# Mutating a nanobody against a MazEF toxin

The target was the mRNA-degrading endonuclease toxin of a MazEF toxin-antitoxin module from Actinomycetes.

Target sequence: MTKFARGQVWRADVPFNDEPAAGKYRPVVVIGISKFGNDEDGVLLVVPVTSFGDGGSPRNGDVVIDDHSQAGLKGRSWARARRLWGLSPRALDAQKGSTGTVSPEVMSAILTEVEKLF

Starting nanobody (VHH): QVQLVESGGGLVQAGGSLRLSCAASGFTSGIIVMHWYRQAPGKEREWVAAIMSKSGDTHYADSVKGRFTISRDNAKNTVYLQMNSLKPEDTAVYYCNVFVLSRGLYVGDYWGQGTQVTVSA

Predicted starting complex, target first:
């Protein structure tokens, strides 16, 4: 039984401060799962999300999320696809589940931008 | 052909240090995450540490935080695990693993052969 899936949106403390107005506790999109047995072990591959209402703006490589209600986001947002990082599943222990999912079109766009890192 | 080769294991007294290496070769796809795992006799394989290949961000299992450091030499496609303050419970075969992007898929089934670490009391 798998708790996590690609496209899910969770909230997490991000380990960088590239959008100071948005703070460090932000939505993240799960784009990959490096699983090692149970759901507590491994690395979730995630990209951070920022709301337009938080006062920032997208940069080159960011992916706008216009279908924000499906993702459980209160308003129009962007994913910083090129800020891919690994998240311990245990960092999400306090949450009952994901807040929603991004559309397949948004997920495809995120993966396209992630591929450019490599 | 893809290869992961671990080295640096051995026998060490409790409180000692070892540095493990994992050399990755033959990969044509981007390596996204490099990992260390370990498996003690009679136990399930457990995750130890991870490093994101691009950002360099690191993550550790609680049992090794403060004692182990994962690092990467980007030029050599090599990942290291510096293990300090070793305890008998760190005794295990240590495995390198990589997670790659291949043809639009995230694939994490590339493993090395393992290197034995034995910590005596």
């Amino acid at each position: 039984m798998t708790k996590f899936a690609r496209g899910q949106v969770w909230r997490a403390d991000v380990p960088f401060n590239d959008e100071p107005a948005a703070g460090k506790y932000r939505p993240v999109v799960v784009i990959g799962i490096s699983k090692f047995g149970n759901d507590e072990d491994g690395v979730l591959l995630v990209v951070p999300v920022t709301s337009f209402g938080d006062g920032g703006s997208p940069r080159n490589g960011d992916v706008v999320i216009d279908d924000h209600s499906q993702a459980g986001l209160k308003g129009r947002s962007w994913a910083r696809a090129r800020r891919l990082w690994g998240l311990s599943p245990r960092a999400l222990d306090a949450q009952k589940g994901s807040t929603g999912t991004v559309s397949p079109e948004v997920m495809s766009a995120i993966l396209t931008e992630v591929e450019k890192l490599f | 052909q893809v290869q992961l080769v671990e080295s640096g294991g051995g026998l060490v007294q409790a409180g000692g240090s070892l540095r493990l290496s994992c050399a990755a070769s033959g990969f044509t796809s981007g390596i996204i995450v490099m990992h260390w795992y370990r498996q003690a006799p009679g136990k399930e394989r457990e995750w130890v540490a991870a490093i994101m290949s691009k950002s360099g961000d690191t993550h550790y299992a609680d049992s090794v935080k403060g004692r182990f450091t994962i690092s990467r030499d980007n030029a050599k496609n090599t990942v290291y695990l510096q293990m300090n303050s070793l305890k008998p419970e760190d005794t295990a075969v240590y495995y390198c693993n990589v997670f790659v992007l291949s043809r639009g898929l995230y694939v994490g089934d590339y493993w090395g052969q393992g290197t034995q670490v034995t910590v005596s009391a």

Numbering runs sequentially along each chain, without an antibody scheme. The site on the toxin comprised strands (including R6, I31 to S34, V43, L45 and W85 to L87), loops (including K35, F36, L84 and F118) and helices (including R90, L111, V114, E115 and L117). All structures and binding effects here were predicted by a model, and none was measured.

The starting nanobody, which the model could not place reliably on the toxin, was the first baseline, the best design so far. Every mutation was in the nanobody.

## I31W

I31W in CDR1 left predicted affinity about the same. Neither isoleucine nor the larger, aromatic tryptophan gave a dependable pose, and the baseline stayed.

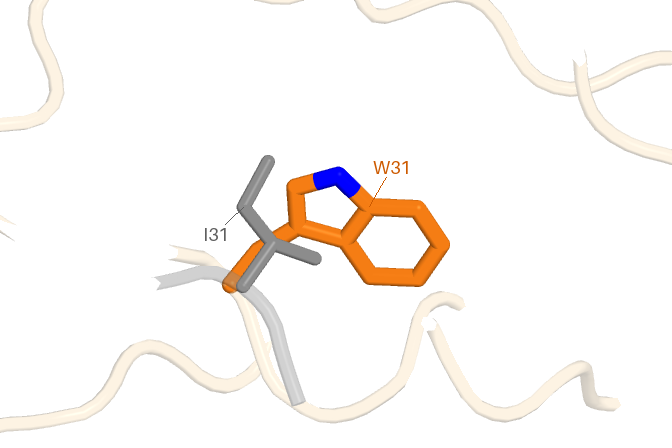
I31W, with the old side chain gray and the new one orange; target residues, blue in these close-ups, were too distant to draw. Each close-up shows one of several predicted models, with close polar atoms joined by dashes; the description keeps to bonds found in a majority of the models.

## M52S and Y106T

With M52S in CDR2 and Y106T in CDR3, predicted affinity was lower. Both exchanged large side chains for small polar ones, but the pose remained uncertain, so contacts could not explain the loss. Neither was kept.

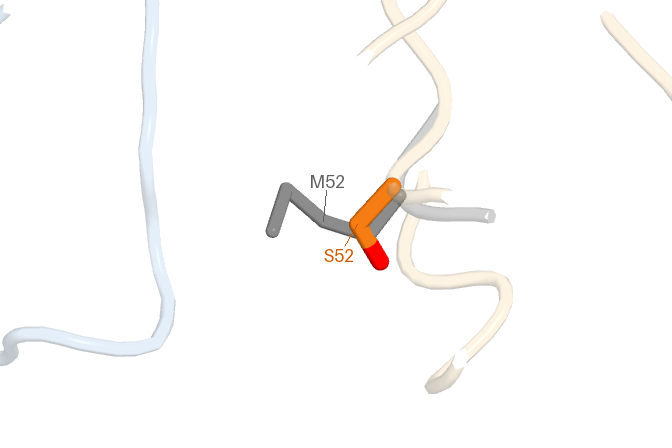
M52S, with the old binder laid onto the new pose and no target residue near enough to draw.

## I32R

Predicted affinity was also lower for I32R, which was dropped. It put a long, charged side chain at a hydrophobic CDR1 position, though without a reliable pose the cause was unclear.

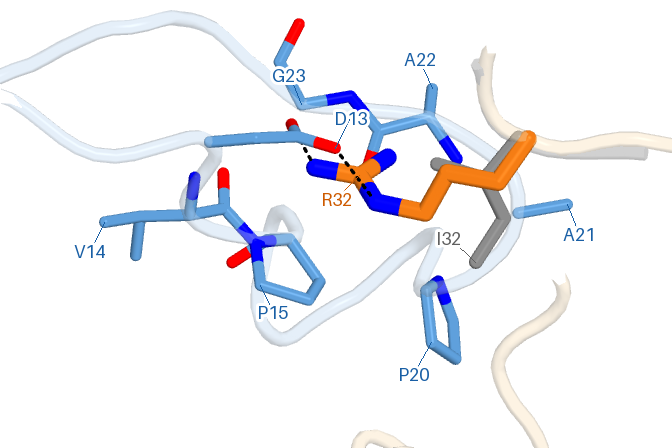
I32R near target D13 to P15 and P20 to G23, with the old binder laid onto the new pose.

## S102A and R103N

S102A and R103N in CDR3 improved the modelled interface greatly, and this candidate became the baseline. The nanobody now had a defined pose, in which A102 grazed target E115 and N103 made a backbone hydrogen bond to it. Such a bond need not depend on a particular side chain, so the pair may have helped by changing how the loop sat. Their separate contributions were unknown.

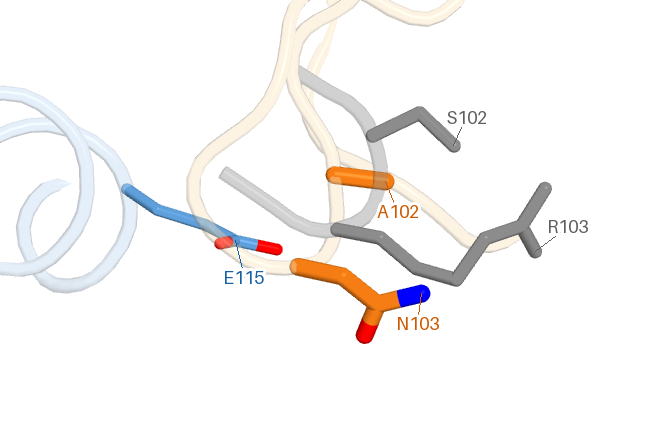
R103N and S102A beside target E115, with the old binder laid onto the new pose.

## N103R and Y106S

Combining N103R and Y106S in CDR3 made predicted affinity much lower, and both were discarded. Position 103 lost its hydrogen bond to target E115. Y106 had rested against target R6, which serine scarcely reached, and nanobody L101 lost its packing against target L111. Removing the aromatic ring may have loosened the loop, but this candidate could not separate the two mutations.

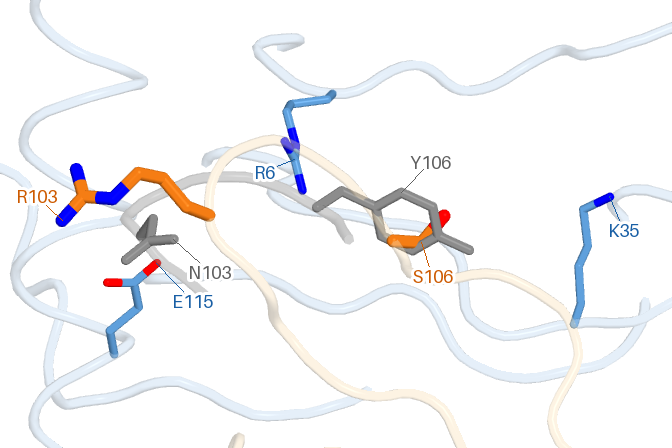
N103R and Y106S with target R6, K35 and E115.

## D109S

The modelled interface deteriorated sharply with D109S in CDR3, which was not retained. D109 had only brushed target K35, and serine brushed S34 instead. The pose shifted: nanobody K54 gained packing against target L117, while framework D62 lost its salt bridge to target R90. The aspartate's negative charge near K35 may have helped orient the nanobody despite the slight contact.

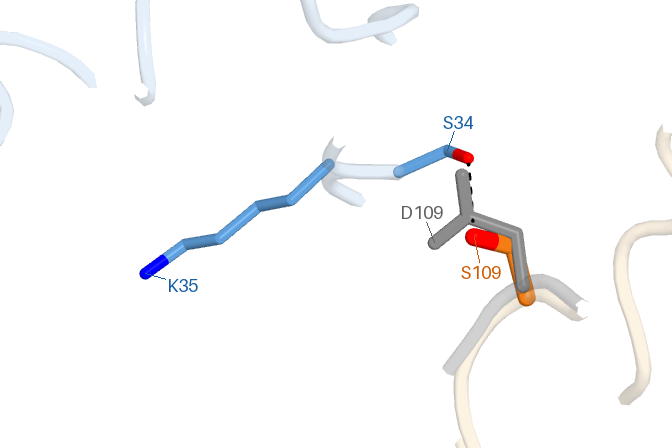
D109S near target S34 and K35, with the old binder laid onto the new pose.

## I32N, S53L and K54R

I32N in CDR1, with S53L and K54R in CDR2, gave much lower predicted affinity and was set aside. In the baseline, I32 lay against target L45 and F118, S53 skimmed F118, and K54 both leaned on F118 and hydrogen-bonded to the backbone of target L117. The candidate had no reliable pose. Polar asparagine plausibly suited this hydrophobic patch poorly, although either CDR2 mutation could also have contributed.

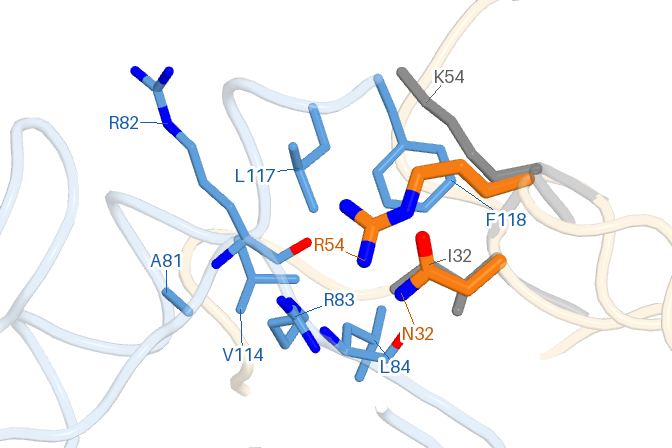
K54R and I32N laid onto the earlier pose, near target L84, V114, L117 and F118.

## H59Q

H59Q in CDR2 made the modelled interface deteriorate badly, so histidine stayed. H59 had packed against target V43, and with glutamine the model no longer settled on a pose. Both side chains can hydrogen-bond, which suggested that the flat, compact ring mattered against this strand.

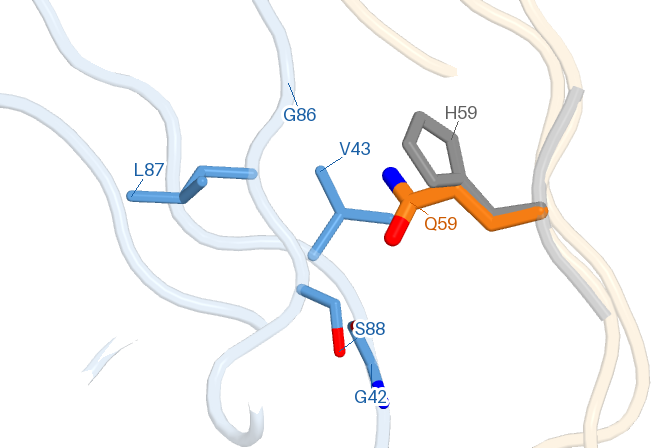
H59Q laid onto the earlier pose, near target G42, V43 and G86 to S88.

## F99S

Predicted affinity was higher with F99S in CDR3, which was carried into the baseline. Phenylalanine had contacted target G32 and L45, whereas serine made no consistent contact with the toxin. Lost contacts could not account for a gain. One possibility was that the bulky ring had crowded the strands, and removing it let neighbouring residues fit more comfortably.

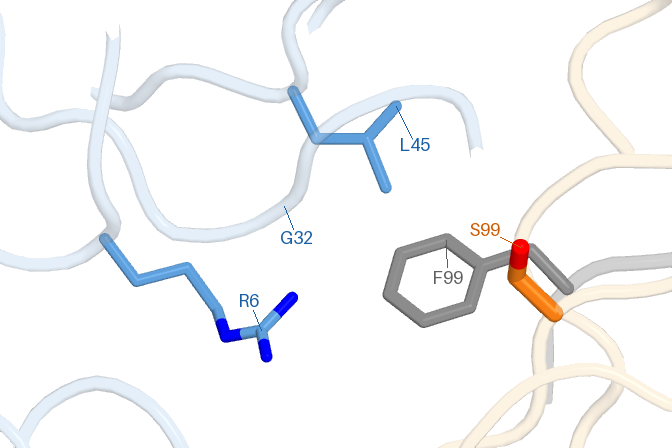
F99S with target R6, G32 and L45.

## L101I, A102S and N103R

Together, L101I, A102S and N103R in CDR3 improved the modelled interface, and all three were kept. I101 met the same helical residues as leucine had, target L111, V114 and E115. S102 still grazed E115, and R103 preserved the backbone hydrogen bond to it. Elsewhere, nanobody Y106 gained packing against target L111, while nanobody I32 lost contact with target L45.

Isoleucine branches closer to the backbone than leucine and may have seated the loop differently, but it was not tested alone. Positions 102 and 103 had returned to their starting residues, so alanine and asparagine were not essential in this setting. That also made Y106S the likelier cause of the earlier loss with N103R.

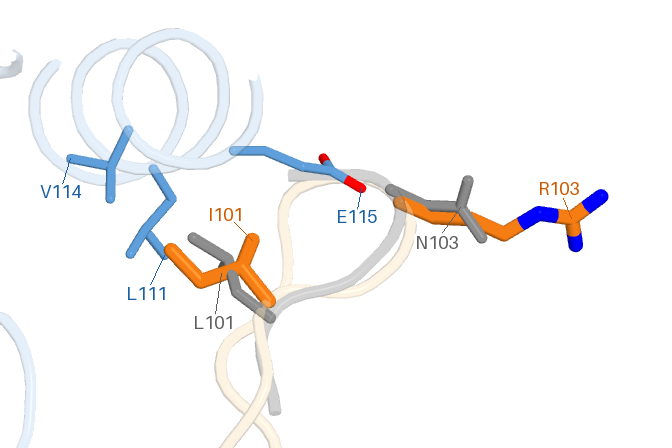
L101I and N103R against target L111, V114 and E115.

## I32A and S53I

For I32A in CDR1 and S53I in CDR2, predicted affinity was far lower, and the baseline held. Alanine still reached target F118, but offered less hydrophobic surface than isoleucine. Position 53 lost its light contact with F118 despite growing larger. Either thinner packing at 32 or awkward bulk at 53 could have been responsible.

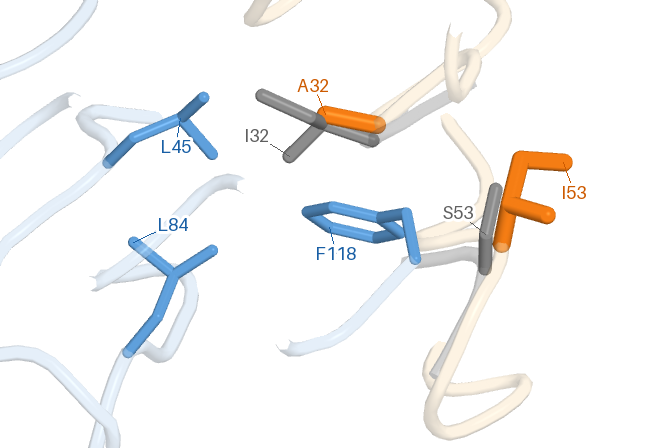
I32A and S53I with target L45, L84 and F118.

## Y106N and G108S

The CDR3 pair Y106N and G108S caused a large deterioration of the modelled interface and was dropped. Y106 had packed against target R6, G32 and L111 and hydrogen-bonded to the backbone of target I33. Asparagine kept only faint contact with R6 and L111, and position 108 lost its slight contact with target K35. The pose moved, returning nanobody I32 to target L45. Asparagine probably could not span strand and helix as tyrosine did, though replacing a flexible glycine may also have strained the loop.

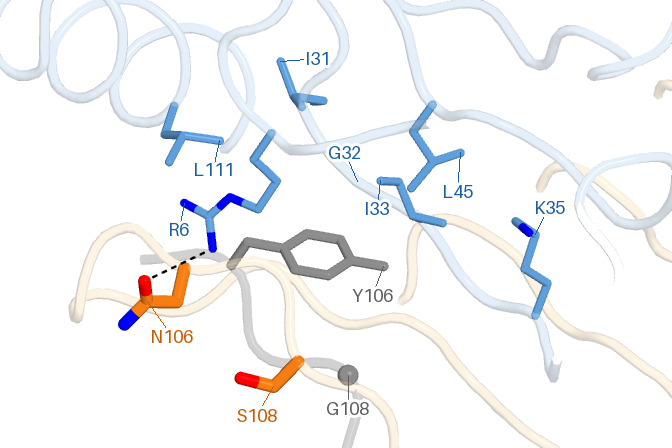
Y106N and G108S with target R6, I31 to I33, K35, L45 and L111.

## I32V, I101W and L105F

Predicted affinity was much lower with I32V in CDR1 plus I101W and L105F in CDR3, and none was adopted. Previously, I32 had met target F118, I101 had lain along the helix, and L105 had brushed target L111. No dependable pose remained. All three positions stayed hydrophobic, so shape was the likely problem, perhaps too much aromatic bulk beside the helix.

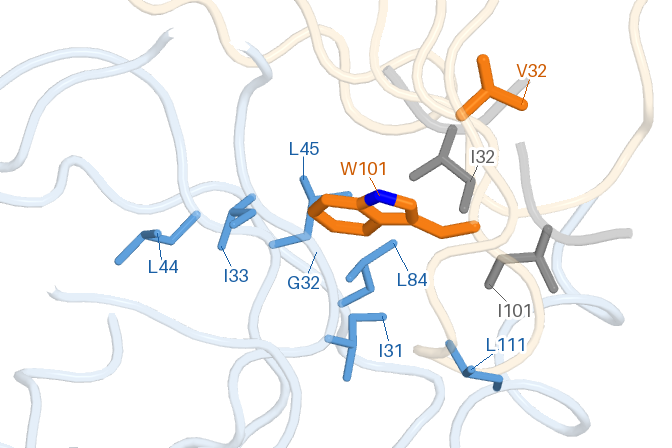
I101W and I32V laid onto the earlier pose, near target I31 to I33, L45, L84 and L111.

## I31V and I101F

With I31V in CDR1 and I101F in CDR3, the modelled interface deteriorated greatly, leaving the baseline in place. Valine, like isoleucine, only skimmed target F118. F101 kept the contacts with target L111, V114 and E115 and added F118, but the pose shifted.

Nanobody G104 lost its backbone hydrogen bond to E115. Nanobody V33 moved from target L45 to S34 as I32 took up L45, and framework Y37 switched its hydrogen bond from the backbone of target K35 to that of F36. The larger ring may have gained its extra contact by displacing the rest of the interface, although I31V could not be excluded.

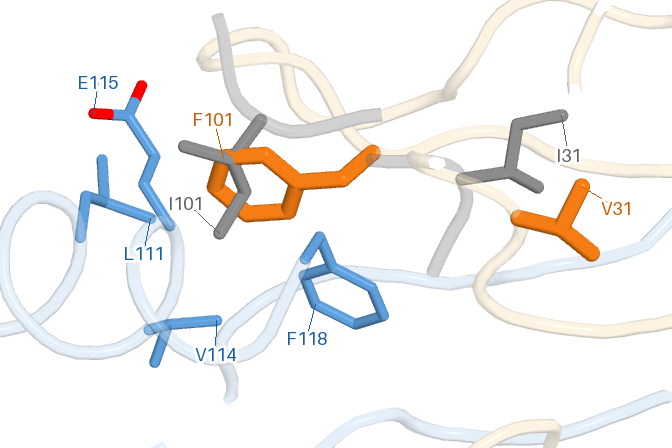
I101F and I31V with target L111, V114, E115 and F118.

## I32A and Y106L

I32A in CDR1 and Y106L in CDR3 yielded far lower predicted affinity and were not kept. The model could no longer place the nanobody reliably. Alanine trimmed the side chain facing target F118, while leucine lacked both the ring that had met target R6, G32 and L111 and a hydroxyl for hydrogen bonding. Either loss could have mattered.

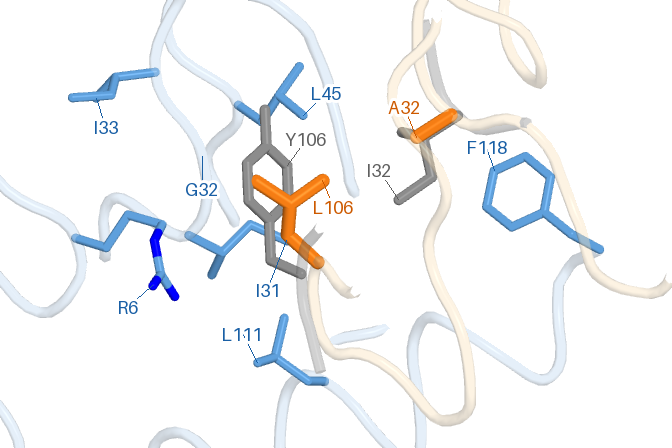
Y106L and I32A laid onto the earlier pose, near target R6, I31 to I33, L111 and F118.

## I31K

I31K in CDR1 lowered predicted affinity steeply and was discarded. Isoleucine had made only marginal contact with target F118, yet with lysine the pose became uncertain. A positive charge may have been unwelcome at this largely hydrophobic edge, close to target K116.

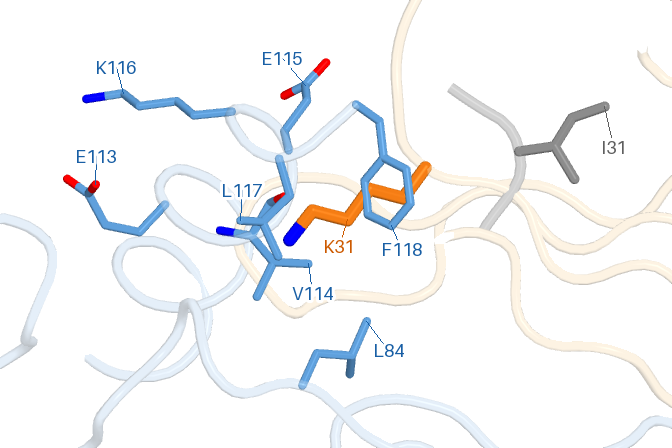
I31K laid onto the earlier pose, near target L84 and E113 to F118.

## The best design

The best design came from the L101I, A102S and N103R candidate: QVQLVESGGGLVQAGGSLRLSCAASGFTSGIIVMHWYRQAPGKEREWVAAIMSKSGDTHYADSVKGRFTISRDNAKNTVYLQMNSLKPEDTAVYYCNVSVISRGLYVGDYWGQGTQVTVSA

Because positions 102 and 103 had reverted, it differed from the start only by F99S and L101I. Its predicted affinity was much higher, and its interface was modelled with confidence.

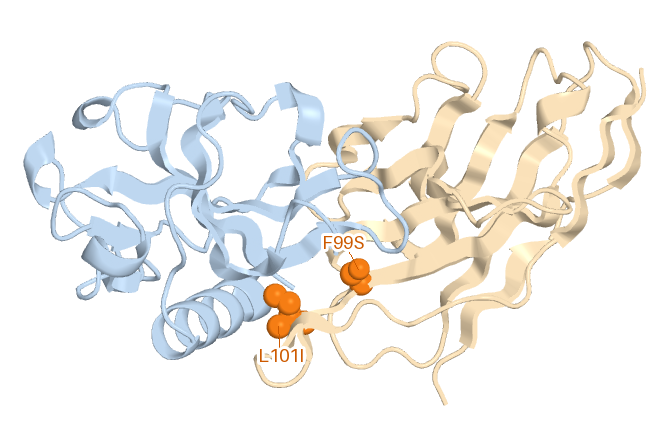
The final complex, with the target pale blue, the binder pale orange and side chains differing from the start as orange spheres.

## What the predictions favored

In CDR3, the predictions favored a small residue at 99 and a branched aliphatic one at 101, against target L111, V114 and E115. Nanobody R103 and G104 made backbone hydrogen bonds to E115, with asparagine also accepted at 103. Tyrosine at 106 linked that helix to target R6, G32 and I33, and aspartate was preferred to serine at 109.

In CDR1 and CDR2, they favored hydrophobic I32 against target F118 and the H59 ring against target V43, G86 and L87. Nanobody V33 and M52 covered target L45, with M52 extending to L84 through G86, and K54 engaged target L117 and F118. The framework contributed too, though it was never mutated: Y37, R45 and W111 gathered around target F36, W47 met target D41 and G42, and D62 paired with target R90.

The predictions argued against lysine at 31 and glutamine at 59. They also disfavored aromatics at 101, larger hydrophobic residues at 53 and replacing I32 or Y106, though that evidence came mostly from combined mutations. Preserving the fit of the whole pose appeared to matter more than adding a contact.